Engineering a nanobody against a streptococcal DHHA1 domain-containing protein

The target was a DHHA1 domain-containing protein from Streptococcus.

Target sequence: AMSGIDATFVVSKNTQGYVSISARSRSKINVQRIMENMGGGGHFNLSAAQIKDLTVAEVTRKLNQEIIDEVIKKEEVIVE

Starting nanobody, numbered sequentially along its chain: EVQLVESGGGLVQAGGSLRLSCVASGITDSSLTMAWYRQPPGNERDWVATIIGSILQYADSVKGRFTVSRDNAKNTLYLQMNSLEPEDTATYYCWDDDNEIWGQGTLVTVSS

Predicted complex (target, then binder):
Amino acid sequence: AMSGIDATFVVSKNTQGYVSISARSRSKINVQRIMENMGGGGHFNLSAAQIKDLTVAEVTRKLNQEIIDEVIKKEEVIVE
Amino acid sequence: EVQLVESGGGLVQAGGSLRLSCVASGITDSSLTMAWYRQPPGNERDWVATIIGSILQYADSVKGRFTVSRDNAKNTLYLQMNSLEPEDTATYYCWDDDNEIWGQGTLVTVSS
Repeated sequence: AMSGIDATFVVSKNTQGYVSISARSRSKINVQRIMENMGGGGHFNLSAAQIKDLTVAEVTRKLNQEIIDEVIKKEEVIVE
Repeated sequence: EVQLVESGGGLVQAGGSLRLSCVASGITDSSLTMAWYRQPPGNERDWVATIIGSILQYADSVKGRFTVSRDNAKNTLYLQMNSLEPEDTATYYCWDDDNEIWGQGTLVTVSS
């Protein structure tokens, strides 16, 4: 069972050479913000992006950093 | 020091299943980011799947057929491979992004 999984991303390359990302989350992870940072958008729980001029490897590297930033940002408590 | 050891590879017929394991040793804390890659004979190493904490990423070519998971208590990363196809034939490598180390690889051969 994958009950502990908060979000899933699927990365593909389409026939026009764009790299596509689809993102789905349960309730904790703002995939909309992650996809907006990748140049796409959608809704909090269901978002997508299409990236031109990058390879799958380059996109996955950038996506990993955006995911890590979102996870770390969510764990920090900053009171101002 | 830090080592990753994959196991579970072998010869399987198309439509079959295998589960790969990657056991990490010599580490004190579980890594946040780990991944599976594969290198088909005569080709470059291709990304398959990544786990970052509770977040999964898959290449579209394996979506719905492969599942990555891990057991942090055993320092083990898993790749459950179902509905295997001849095109899945490759040496599968475990990658620990936090420590920047590769495992030795385990060969999966899918016969038609």

None of these binders was made or assayed; all structures and binding effects are predictions.

The first step made two swaps in the binder's CDR2, I52->Q and Q57->R. I52 had rested against the target's helical residues N64, I67 and I68, while Q57 touched target F9, L63 and I67 and hydrogen-bonded to N64. The variant was predicted to bind far less strongly than the starting design, which remained the incumbent, or best design so far. No reliable bound structure emerged. Added polarity and charge may have suited this largely hydrophobic surface poorly.

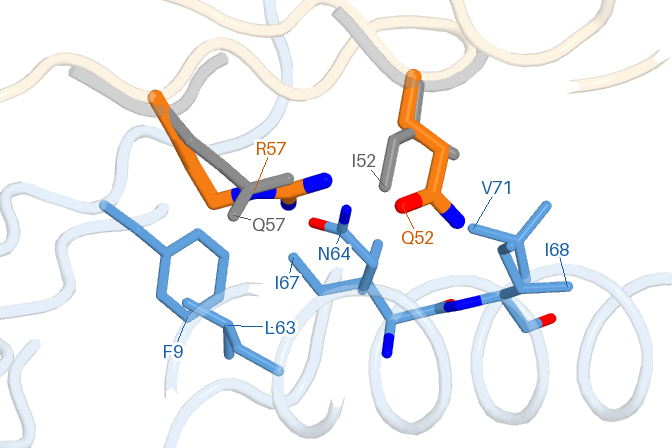
I52->Q and Q57->R laid onto the incumbent's pose, with old side chains gray, new ones orange, and target residues including F9, N64 and I67 blue. Here and below, any dashes link polar atoms that lie close in one sampled model; some don't hold up in repeat predictions, and the text doesn't count them.

The next step paired Q57->H with Y58->F. Q57 had bridged the target's strand and helix, while Y58 touched target T8 and formed backbone hydrogen bonds with F9 and V11. Affinity was estimated to be far lower than the incumbent's. F58 kept the tyrosine's contacts. H57 still bonded to target N64 but traded I67 for V11 and T60, and binder L32 lost target I68. The histidine ring may have disturbed the fit along the helix.

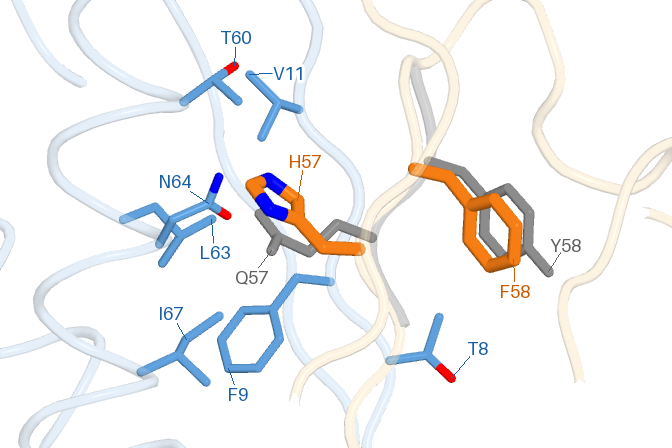
Q57->H and Y58->F beside target T8, F9, V11, T60 and N64.

Then came I52->V, I55->V and L56->E. I52 had lain on the helix, I55 sat among target A7, F9, I29 and I67, and L56 touched target I5 while pairing its backbone with A7 and F9. In the prediction, the variant performed far worse than the incumbent. Its placement was uncertain, and either the smaller hydrophobic groups or the new charge could have been responsible.

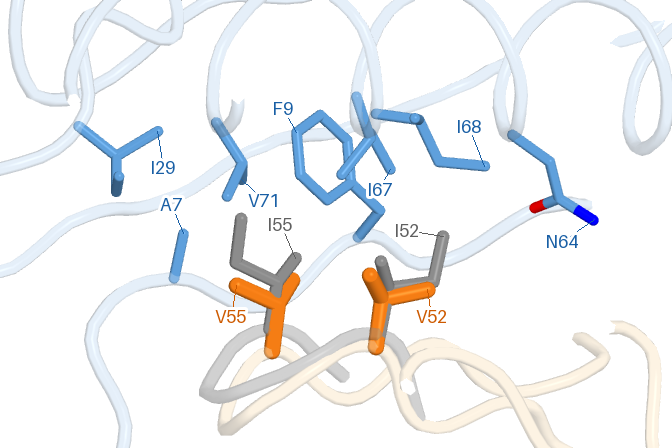
I52->V and I55->V overlaid on the incumbent's pose near target F9, I29 and I67.

L56->K changed only the leucine beside target I5. The variant was predicted to bind much less strongly than the incumbent and had no dependable binding orientation. Since lysine can form the same backbone bonds, the leucine side chain itself probably mattered.

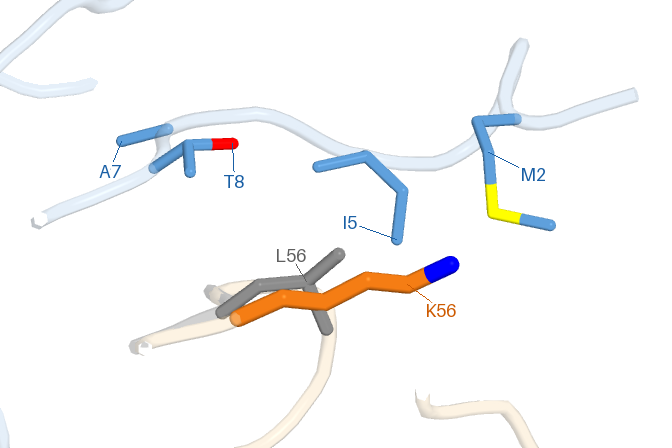
L56->K overlaid on the incumbent's pose near target M2, I5 and T8.

Y58->N replaced the ring lying against target T8. Estimated affinity fell far below the incumbent's, and the complex could not be modelled with confidence. Asparagine favors extended strands less than tyrosine does, so it may have weakened the backbone pairing with target F9 and V11.

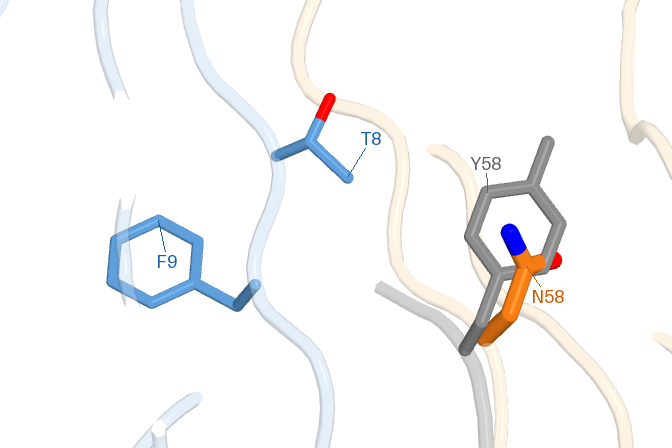
Y58->N overlaid on the incumbent's pose near target T8 and F9.

In CDR1, T33->V altered a residue that only grazed target I68. The variant was predicted to perform better than the incumbent and took its place. V33 now packed against that isoleucine. Valine has a methyl where threonine has a hydroxyl, which likely gave the helix a more hydrophobic partner of nearly the same shape.

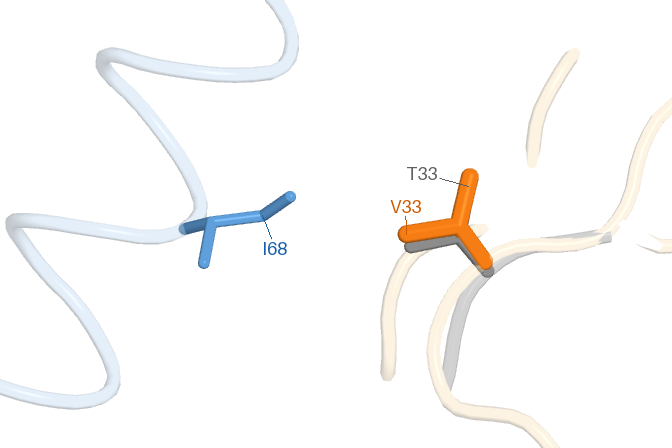
T33->V beside target I68.

The following step combined V33->Q, I52->L and L56->R. V33 and I52 had both met target I68, and L56 had met I5. Computed binding was far weaker than the new incumbent's, with no trustworthy arrangement of the partners. Turning two hydrophobic contacts polar was a plausible cause, although the altered branching at binder position 52 could also have contributed.

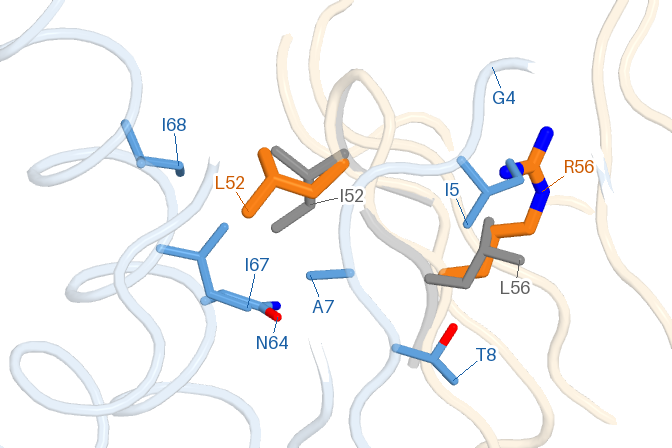
I52->L and L56->R overlaid on the incumbent's pose near target I5, I67 and I68.

I55->V, now alone, shortened the side chain nestled among target A7, F9, I29 and I67. Affinity was estimated to be close to the incumbent's, and the swap was not kept. Valine reached the same residues, suggesting that isoleucine's extra carbon added little.

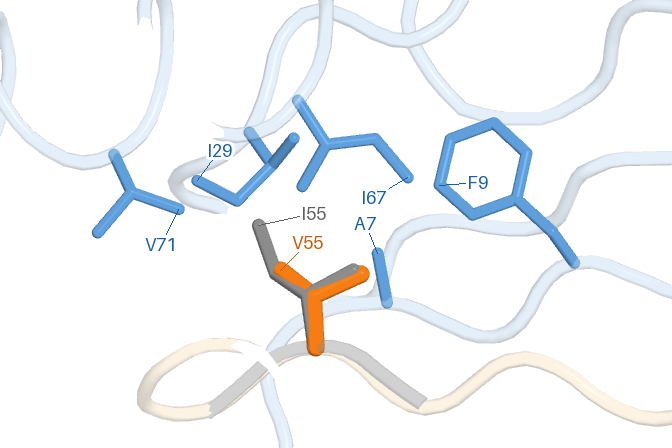
I55->V among target A7, F9, I29 and I67.

Next were T50->I, I52->D and L56->M. T50 had brushed target N64, I52 had covered N64, I67 and I68, and L56 had adjoined I5. The modelled variant performed far worse than the incumbent, and its contacts could not be assigned. Burying aspartate against the helix's isoleucines would probably be costly, though this step did not isolate that effect.

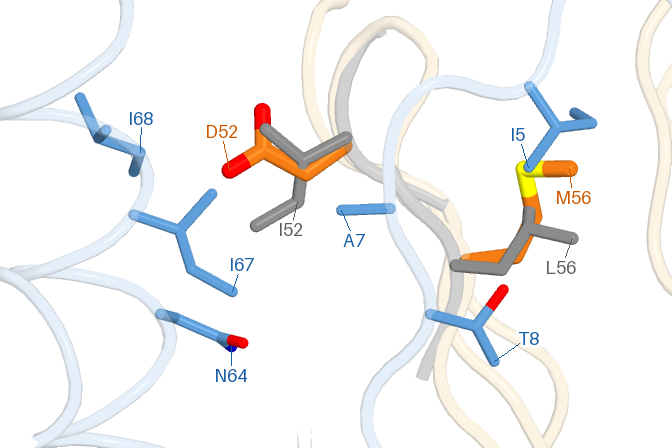
I52->D and L56->M overlaid on the incumbent's pose near target I5, N64 and I67.

I52->L then returned with A59->S, changing the isoleucine on the helix and an alanine in faint contact with target V11. The variant was expected to bind far less strongly than the incumbent. No convincing complex was obtained, although both swaps were chemically mild. The helix may require isoleucine's particular shape, but an effect of the serine could not be excluded.

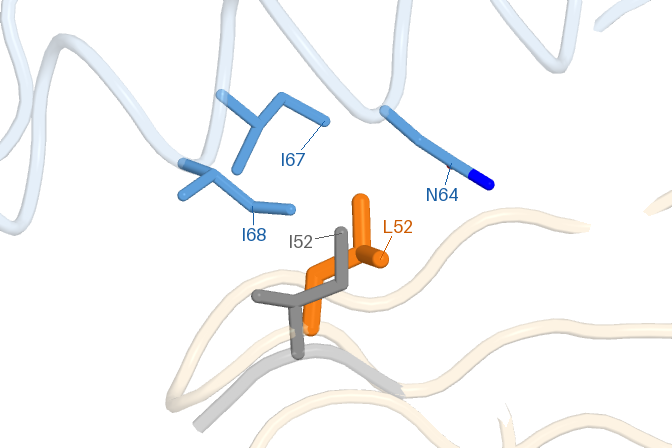
I52->L overlaid on the incumbent's pose near target N64, I67 and I68.

Another step joined I52->R, S54->R and Y58->S. I52 had faced the helix, S54 had hydrogen-bonded to target D6, including backbone to backbone, and Y58 had lain on target T8. Estimated affinity was far lower than the incumbent's, and the binding mode was unresolved. A charge against the hydrophobic helix or a weaker strand former at binder position 58 could each have explained the loss.

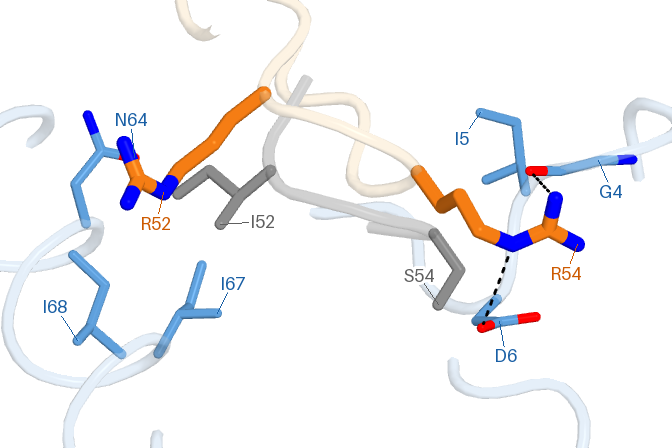
I52->R and S54->R with target G4, D6, I67 and I68.

L56->Y put an aromatic ring in place of the leucine touching target I5. The variant was predicted to perform far worse than the incumbent and could not be placed reliably. Together with the lysine result, this suggested that the site favored a compact aliphatic side chain, and that being uncharged was not enough.

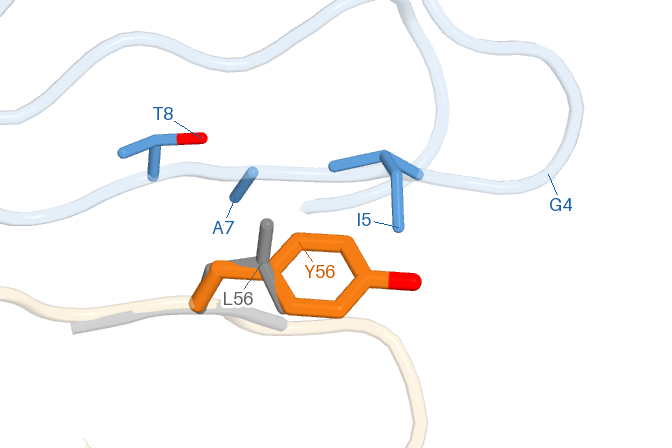
L56->Y overlaid on the incumbent's pose near target G4, I5 and T8.

Q57->A cut back the side chain that touched target F9, L63 and I67 and hydrogen-bonded to N64. The variant was predicted to bind about as strongly as the incumbent, which was retained. A57 merely skimmed target F9. Glutamine's contacts apparently brought little net benefit, perhaps because they only repaid the cost of removing water from its amide.

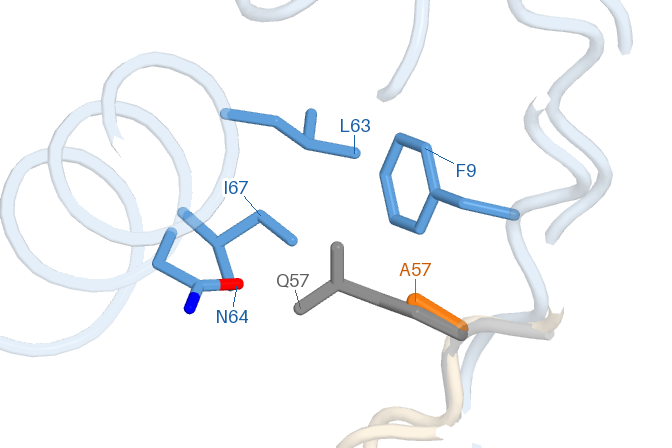
Q57->A beside target F9, L63, N64 and I67.

S54->R was then paired with Y58->V, replacing the serine bonded to target D6 and the tyrosine on T8. Affinity was estimated to be higher than the incumbent's, and both swaps were carried forward. R54 kept the backbone bond to target D6, added a salt bridge with it, and lay against G4, hydrogen-bonding to its backbone. V58 preserved the pairing with target F9 and V11 while touching V10 instead of T8. Charge complementarity and valine's preference for strands may both have helped, but their shares could not be separated.

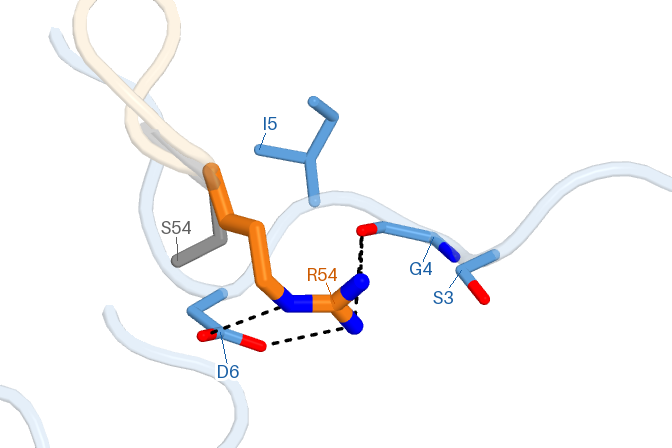
S54->R beside target G4, I5 and D6.

On this background came L56->E, Q57->F and V58->Y. L56 had touched target I5 and T8, Q57 had spanned F9 and the helix, and V58 had met V10. The computed performance was far worse than the incumbent's, with no credible bound geometry. Glutamate was a reasonable suspect, given the earlier sensitivity of binder position 56, though the phenylalanine might also have crowded the helix.

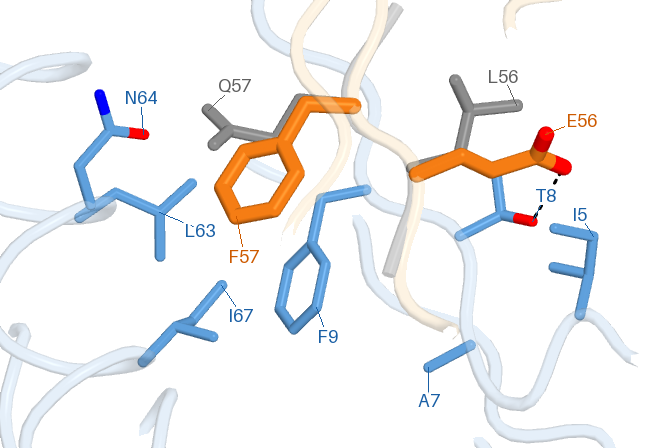
L56->E and Q57->F with target I5, T8, F9 and L63.

A further step combined I51->L, G53->R and Q57->I. I51 had only grazed target I5, G53 had no persistent contact, and Q57 had touched target F9, L63 and I67 while bonding to N64. The variant was predicted to bind more strongly than the incumbent and replaced it. L51 remained marginal, whereas R53 reached along the target helix to lie on I72 and form a salt bridge with E75. I57 gave up the hydrogen bond but kept glutamine's hydrophobic neighbors. The new ion pair and the better nonpolar match were both plausible contributors, though neither was tested alone.

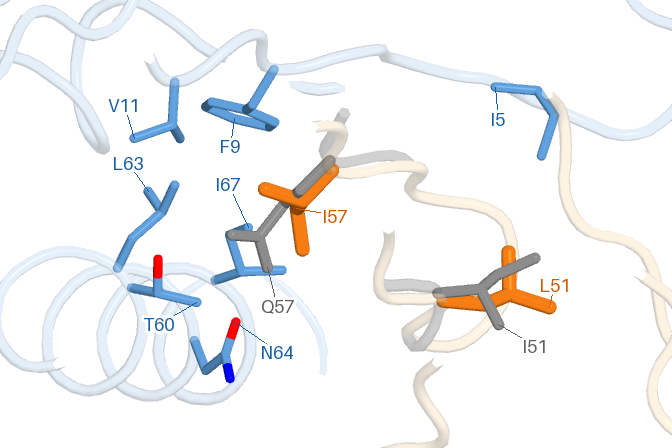
I51->L and Q57->I with target I5, F9, L63 and I67.

This variant was the best overall, with predicted binding far better than that of the starting design. It carried T33->V, I51->L, G53->R, S54->R, Q57->I and Y58->V.

Final sequence: EVQLVESGGGLVQAGGSLRLSCVASGITDSSLVMAWYRQPPGNERDWVATLIRRILIVADSVKGRFTVSRDNAKNTLYLQMNSLEPEDTATYYCWDDDNEIWGQGTLVTVSS

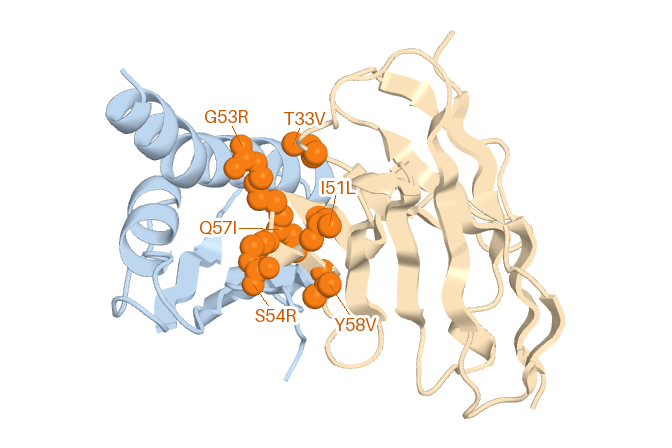
The whole final complex, with the target pale blue, the binder pale orange and side chains that differ from the start as orange spheres.

The predictions favor a binder that extends the target's sheet, pairing the backbone of binder residues 54, 56, 58 and 60 with target D6, A7, F9 and V11. Along that strand they favor leucine at 56 and a good strand former, such as valine or tyrosine, at 58. The binder's framework residues W47, D60 and K63 added contacts around target V10 to S12, but were never varied.

Toward the helix and its junction with the strand, the predictions favor branched hydrophobic side chains on the binder: valine at 33, isoleucine at 52, and isoleucine or valine at 55. Position 57 accepts isoleucine or alanine and needs no hydrogen bond. At the edges, arginines at binder positions 53 and 54 complement target E75 and D6, although each arrived with other swaps.

The predictions most clearly disfavor lysine or tyrosine at binder position 56 and asparagine at 58. Combined swaps also argue, less directly, against other replacements of L56, any of the tested replacements of I52, and arginine or a ring at 57.